The target is a bacterial cupin type-2 domain-containing protein.

Target sequence: MEVVRLWEEEGVTVPEPYHRHIKIVLAPDKRNVAEITFSHVAIYPHGKTDYHSHDRPELIIVTAGRGKSICDGREIQVEPDMALWAKAGEKHQMINECDEMMKLLTVFTPAYRAEDLLGGILEAARKDS

Starting minibinder: SRSGRPFTPEEERRLRRILRRYRRYFRVARRRGDPALYQLIVEALSQFSGFSEEEIRRFLELL

Predicted complex (target, then binder):
């Protein structure tokens, strides 16, 4: 059994305009988990992700905060205990509309390597800066 | 000063190998004077290398 205390994990801080903190917790190259990539994402107050898609599905669970998700032009209000399933190729965006952190648990399947996810984060940050 | 230079030749080779994947981002961050992008690179390198962020910053200053 692999046990992780998420509050003890280190992550990376993505700068504005999509200011958020990302902890990649389980991946093939992190704790040797081949099946999924599991991350904790904290979106700063009134922050947002970019409007993006992935080449595989993503499960998104809201654990704190509230706001909205934009998916293919639809707005969906989100709050704790909601689960969102973003299909492969489906563009989506998470927006924190509160004064507290919005916290998400995210799962990709098939797994991305943590290194590849971080590379994508770095490329996006380079373009946005 | 002696502080900030504990890297063995093997450690230095490993850090340079890892940095090759991130060199273009480091160059952009330095050129633009972009501290947020620089910090993101430091955090990423720390996670893949096992060195602390302070050690990574020290290494990057040698470049």
């Amino acid at each position: 059994m692999e046990v992780v205390r998420l509050w003890e994990e280190e992550g990376v801080t993505v700068p504005e305009p999509y200011h958020r903190h990302i902890k990649i917790v389980l991946a093939p190259d992190k704790r040797n988990v081949a099946e999924i990539t599991f991350s904790h994402v904290a979106i700063y107050p009134h922050g947002k992700t970019d409007y993006h898609s992935h080449d595989r599905p993503e499960l998104i669970i809201v654990t704190a905060g509230r706001g909205k998700s934009i998916c293919d032009g639809r707005e969906i209000q989100v709050e704790p205990d909601m689960a969102l399933w973003a299909k492969a190729g489906e563009k989506h965006q998470m927006i924190n509309e509160c004064d507290e952190m919005m916290k998400l648990l995210t799962v990709f399947t098939p797994a991305y390597r943590a290194e590849d996810l971080l590379g994508g984060i770095l490329e996006a940050a380079r373009k946005d800066s | 000063s002696r502080s900030g230079r504990p890297f063995t030749p093997e450690e230095e080779r490993r850090l340079r190998r890892i940095l090759r994947r991130y060199r273009r981002y480091f160059r952009v961050a330095r050129r633009r004077g972009d501290p947020a992008l620089y910090q993101l690179i430091v955090e990423a390198l720390s996670q893949f290398s096992g060195f602390s962020e302070e050690e990574i910053r020290r290494f990057l200053e040698l470049l």

Every structure and every statement about binding here comes from computation, not measurement.

The first candidate, R32N, is expected to reduce affinity. In the binder's first helix, R32 hydrogen-bonds to target S129 and the backbone of R126, despite sharing R126's positive charge. Asparagine may be too short to do the same, but the variant has no reliable pose to confirm this. The starting sequence remains the working design.

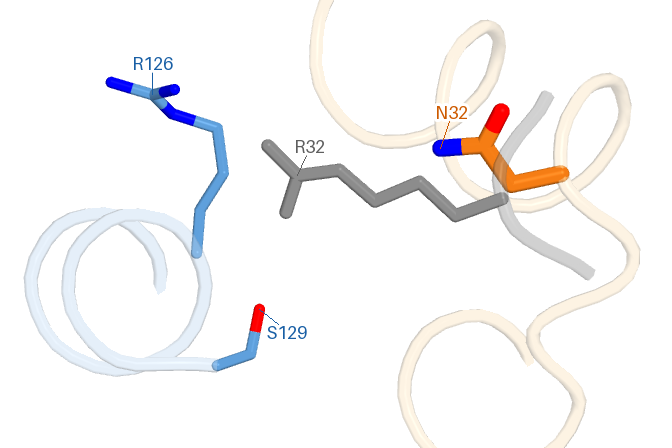
R32N near target R126 and S129, with the old side chain gray, the new one orange and target residues blue. Throughout, dashed lines are the polar contacts of just the one model drawn; only those that persist from model to model count as bonds in the text.

D34Y is also expected to reduce affinity and is dropped. D34, in the loop after the first helix, hydrogen-bonds to target S129. The variant cannot be placed with confidence, so it is unclear whether that bond matters or a bulky ring simply suits the loop poorly.

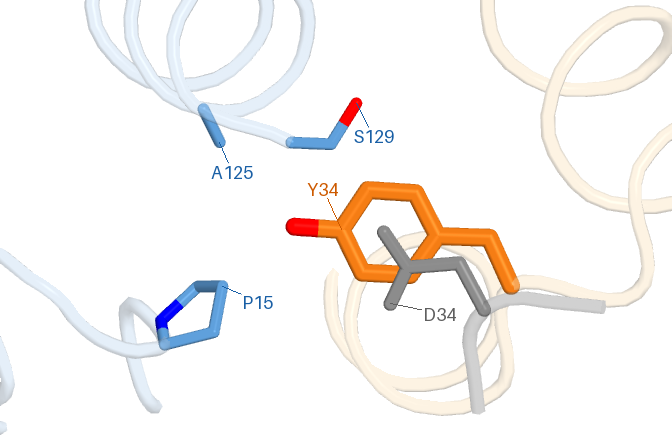
D34Y with target P15, A125 and S129.

E43Q/A44V/Q47F, all in the second helix, is expected to enhance affinity. Q43 preserves the glutamate's contact with target V12 and its hydrogen bond to the T13 backbone. Where A44 only grazed the target, V44 rests against L118 and L122. F47 gives up the glutamine's hydrogen bond to the target G11 backbone and settles among I24, K30, A114 and L118. Burying more nonpolar surface probably explains the gain, though no single change can take the credit. This candidate becomes the working design.

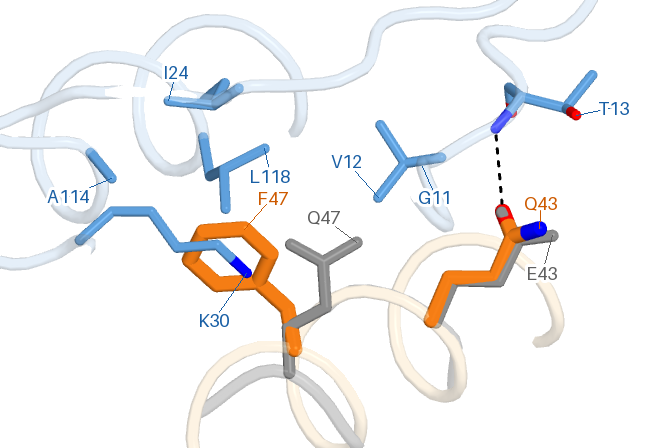
Q47F and E43Q with target G11, V12, T13, I24, K30, A114 and L118.

With F48D, affinity is expected to fall sharply. The binder's F48 lies against target A114, E115 and L118, and the variant yields no dependable complex. Aspartate probably fails to cover this patch while bringing a negative charge close to E115. F48 stays.

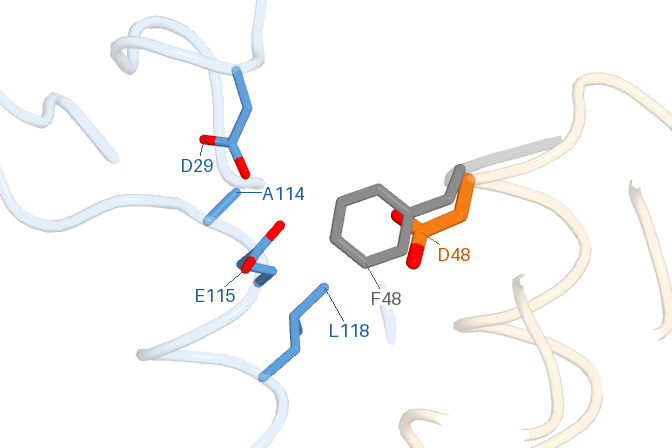
F48D laid onto the earlier pose, with target D29, A114, E115 and L118.

L37F is expected to leave affinity about the same. L37, in the second helix, only brushes target L122, A125 and R126. The ring makes fuller contact with A125 and R126, while binder D34 loses its hydrogen bond to target S129. These effects may cancel, or both may be minor. The change is not kept.

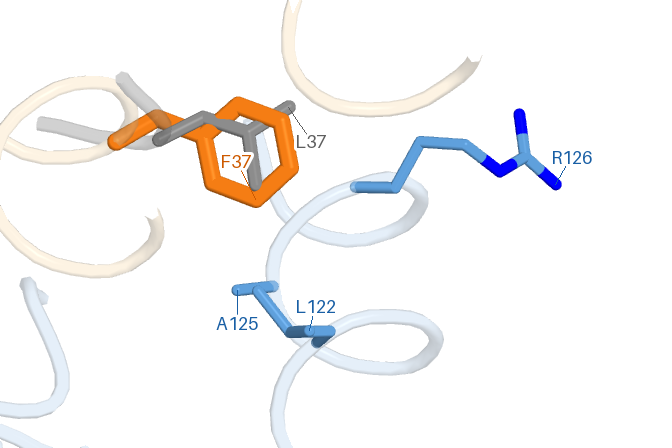
L37F beside target L122, A125 and R126.

Y25S/L40Q/F47P is expected to reduce affinity greatly, and is discarded without a trustworthy pose. In the working design, Y25 lies along target L122, E123 and R126 and hydrogen-bonds to E123, while L40 nestles against V12, I121 and L122. Serine removes the ring, glutamine puts a polar group on a greasy surface, and proline both removes F47's side chain and may disrupt the helix. Any of these could be responsible.

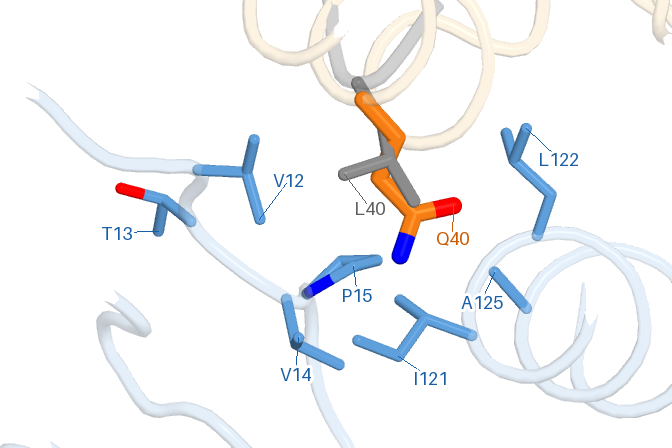
L40Q laid onto the earlier pose, among target V12, P15, I121 and L122.

For A36P/L37F/L40F, a large reduction in affinity is expected. P36 retains little of the alanine's contact with target P15, and F37 meets L122 and R126. F40 keeps the leucine's contacts with target V12 and L122 but leaves I121 for T13, V14 and P15. Binder V44 also loses target L122, and D34 its bond to S129. Since L37F alone was neutral, suspicion falls on the proline, the larger residue at 40, or the combination. None is carried forward.

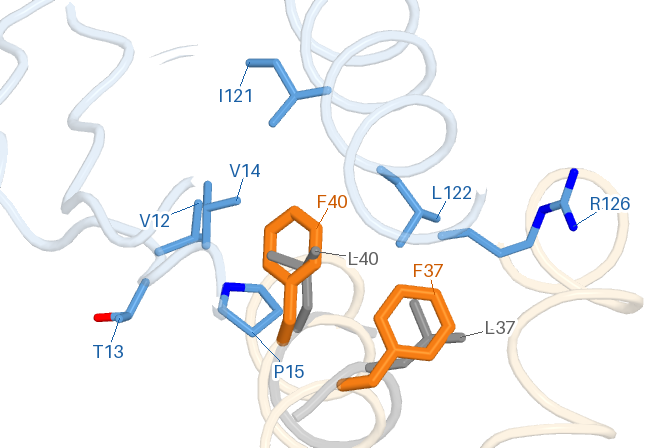
L40F and L37F with target V12, T13, V14, P15, I121, L122 and R126.

Y22S/L37E/L40I is expected to reduce affinity substantially. Y22, in the first helix, touches target L122 and hydrogen-bonds to the E115 backbone, which serine is probably too small to reach. Glutamate at 37 would put a charge near target L122, and isoleucine at 40 branches closer to the backbone than leucine, which may spoil the fit. With no credible pose, these possibilities cannot be separated, and the working design stands.

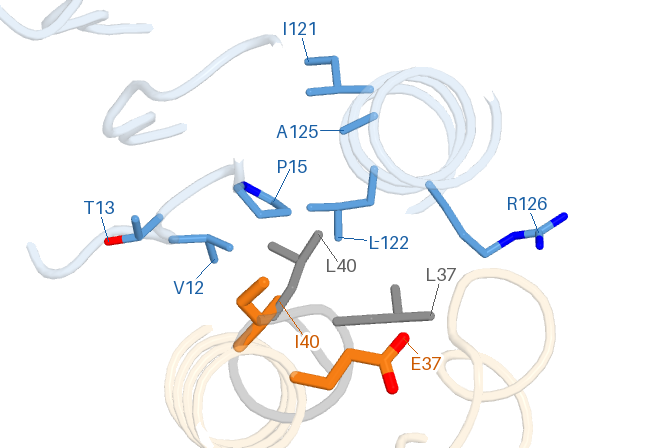
L40I and L37E with target V12, I121, L122, A125 and R126.

E53P is expected to have little effect on affinity. Position 53 is in the third helix, and neither glutamate nor proline makes lasting contact with the target from there. E53 is retained.

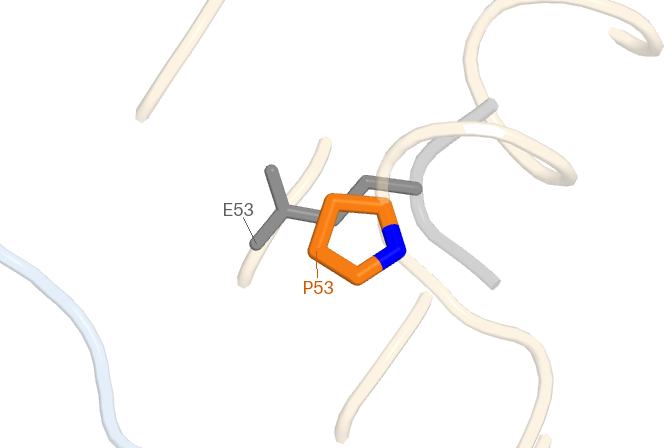
E53P, with no target residue close enough to draw.

F48M is expected to enhance affinity greatly. Methionine keeps the phenylalanine's contacts with target E115 and L118, although both it and binder F47 lose touch with A114. The gains appear elsewhere: binder R21 adds a salt bridge to target D116, Y22 meets G119, and L37 meets R126. A slimmer, flexible side chain that is still nonpolar, unlike the earlier aspartate, may let the binder settle more closely along the target helix. M48 joins the working design.

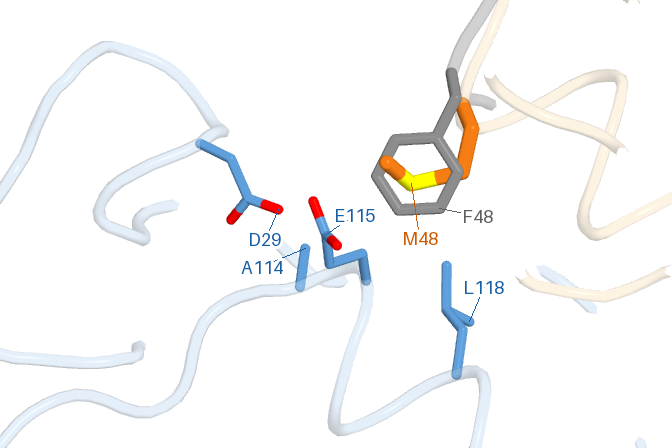
F48M with target D29, A114, E115 and L118.

D34W/L40D/M48L is expected to cause a steep reduction in affinity and is set aside. Its binding mode is unresolved. Tryptophan replaces the loop aspartate that bonds to target S129, and leucine may fit against E115 and L118 less well than methionine. Aspartate at 40 looks especially costly, since it would bury a charge among target V12, I121 and L122, but this candidate does not isolate it.

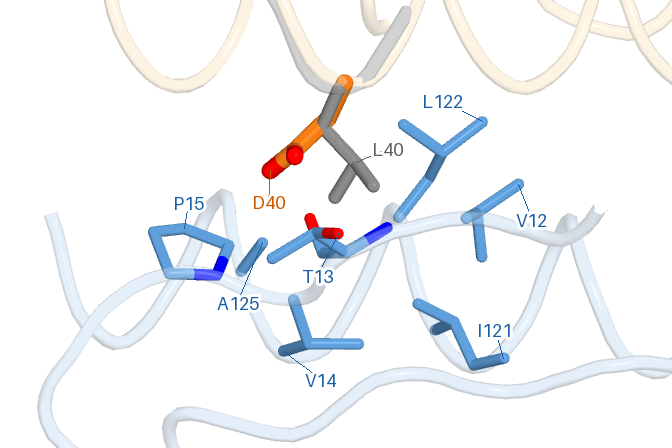
L40D laid onto the earlier pose, among target V12, P15, I121 and L122.

Affinity is expected to hold roughly steady with R24K. In the first helix, R24 forms a salt bridge with target E123, whereas lysine keeps the positive charge but makes only glancing contact. That particular bridge therefore seems to contribute little. The working design keeps R24.

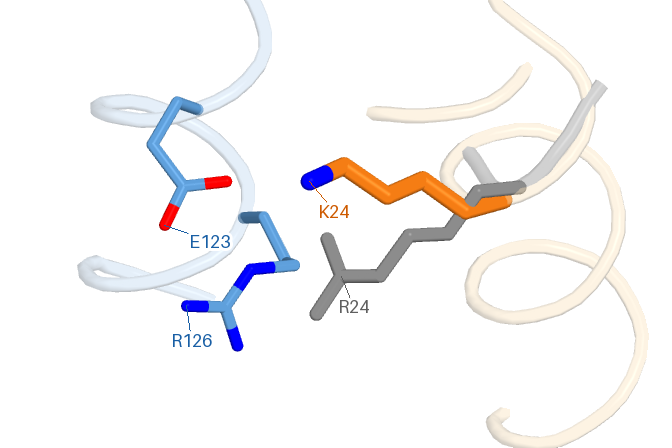
R24K near target E123 and R126.

L37F, now on the M48 background, is again expected to leave affinity essentially unchanged. Leucine already contacts target A125 and R126. Phenylalanine adds L122, but binder L40 loses target I121. Extra bulk here appears to redistribute contacts without improving the fit, and L37 stays.

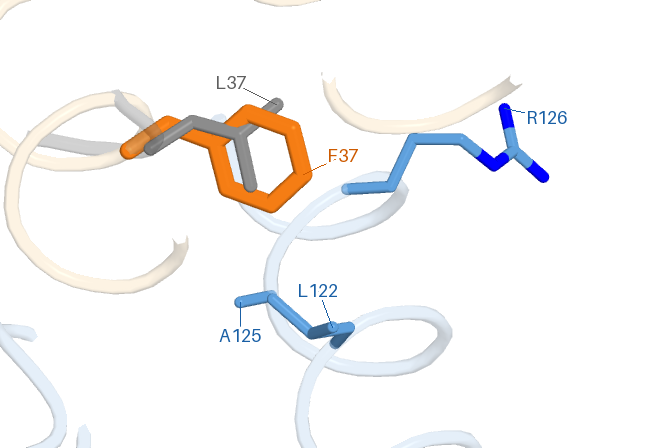
L37F in the M48 design, with target L122, A125 and R126.

Y22N/R24N/Q43S is expected to reduce affinity markedly. The asparagines no longer engage the target, giving up Y22's contacts with E115, G119 and L122 and R24's bridge to E123. S43 still touches target V12 but loses T13 and its backbone hydrogen bond. Binder R21, though unchanged, lets go of target E115 and D116. New contacts from binder R32 to target S129 and from I41 to L122 apparently do not compensate. The shorter side chains seem to loosen the first helix's hold, and the candidate is dropped.

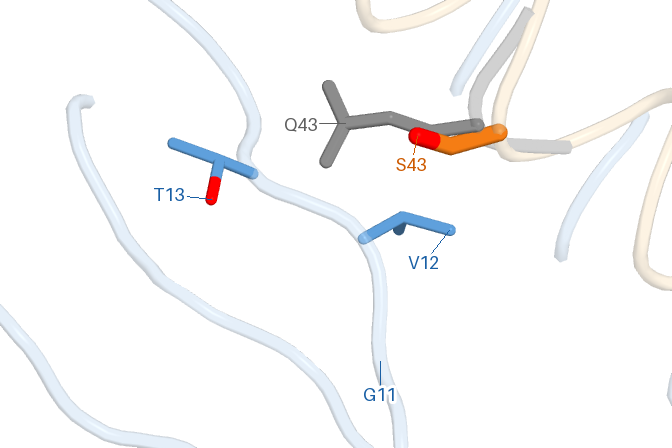
Q43S beside target G11, V12 and T13.

With R21K/V44W/F47S, affinity is expected to drop considerably, and no convincing complex emerges. Lysine may not reproduce R21's bridges to target E115 and D116. Tryptophan may overfill V44's place against L118 and L122, and serine cannot cover I24, K30 and L118 as F47 does. Their individual costs are unknown, and none is kept.

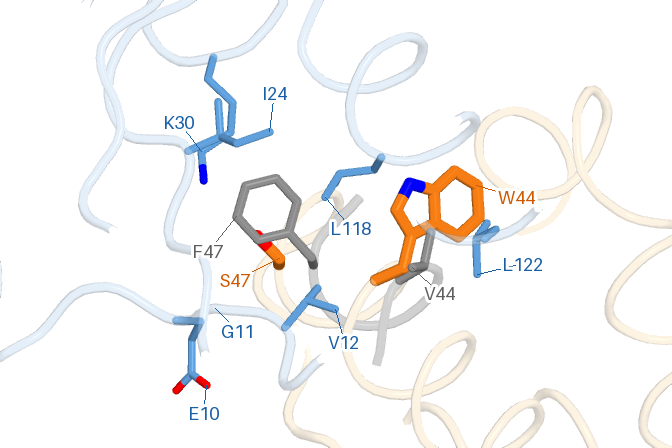
F47S and V44W with target V12, I24, K30, L118 and L122.

F26Y is expected to make no appreciable difference to affinity. Although it sits in the first helix beside Y25, position 26 makes no consistent target contact with either ring, so the added hydroxyl has no evident partner there. F26 remains.

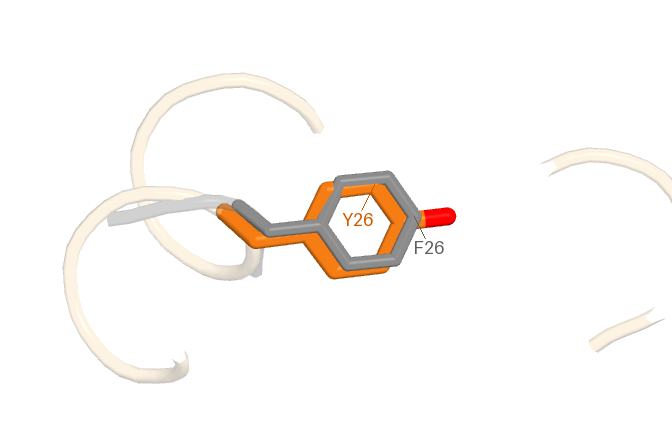
F26Y, with no target residue within drawing range.

The best design overall carries E43Q/A44V/Q47F/F48M. It has a confidently modelled interface and is expected to have much higher affinity than the starting binder.

Final sequence: SRSGRPFTPEEERRLRRILRRYRRYFRVARRRGDPALYQLIVQVLSFMSGFSEEEIRRFLELL

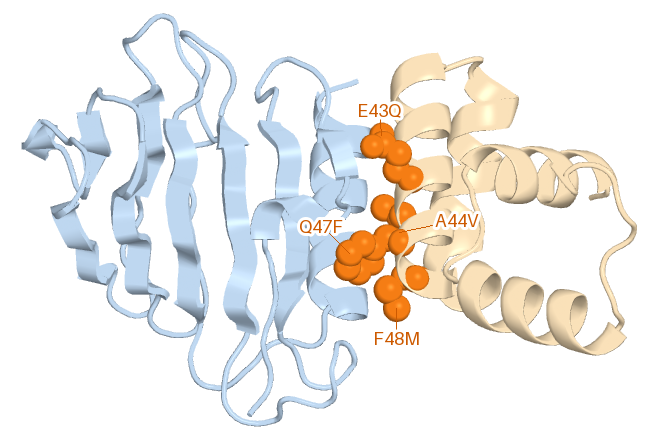
The final complex, with the target pale blue, the binder pale orange and the changed side chains as orange spheres.

For this target, the predictions favor a nonpolar face on the binder's second helix that covers target V12, I24, L118, I121 and L122. That means leucine at 40, a compact valine at 44, an aromatic ring at 47 and a flexible methionine at 48, the one change shown to help on its own. Glutamine at 43 adds a hydrogen bond to the target T13 backbone. On the first helix, the favored design uses R21 to pair with target E115 and D116, and Y22 and Y25 to combine contact with L122 and hydrogen bonding. Support for most of these positions comes from grouped changes and is less certain.

The predictions also favor leaving binder R32 and D34 alone, although the contacts do not fully explain why. Lysine at 24, tyrosine at 26, phenylalanine at 37 and proline at 53 are tolerated but offer no expected gain. They argue against aspartate at 48 and, more tentatively, against polar or charged residues at 40, large rings at 40 or 44, proline in the second helix, and short polar replacements for the aromatic residues at 22, 25 and 47.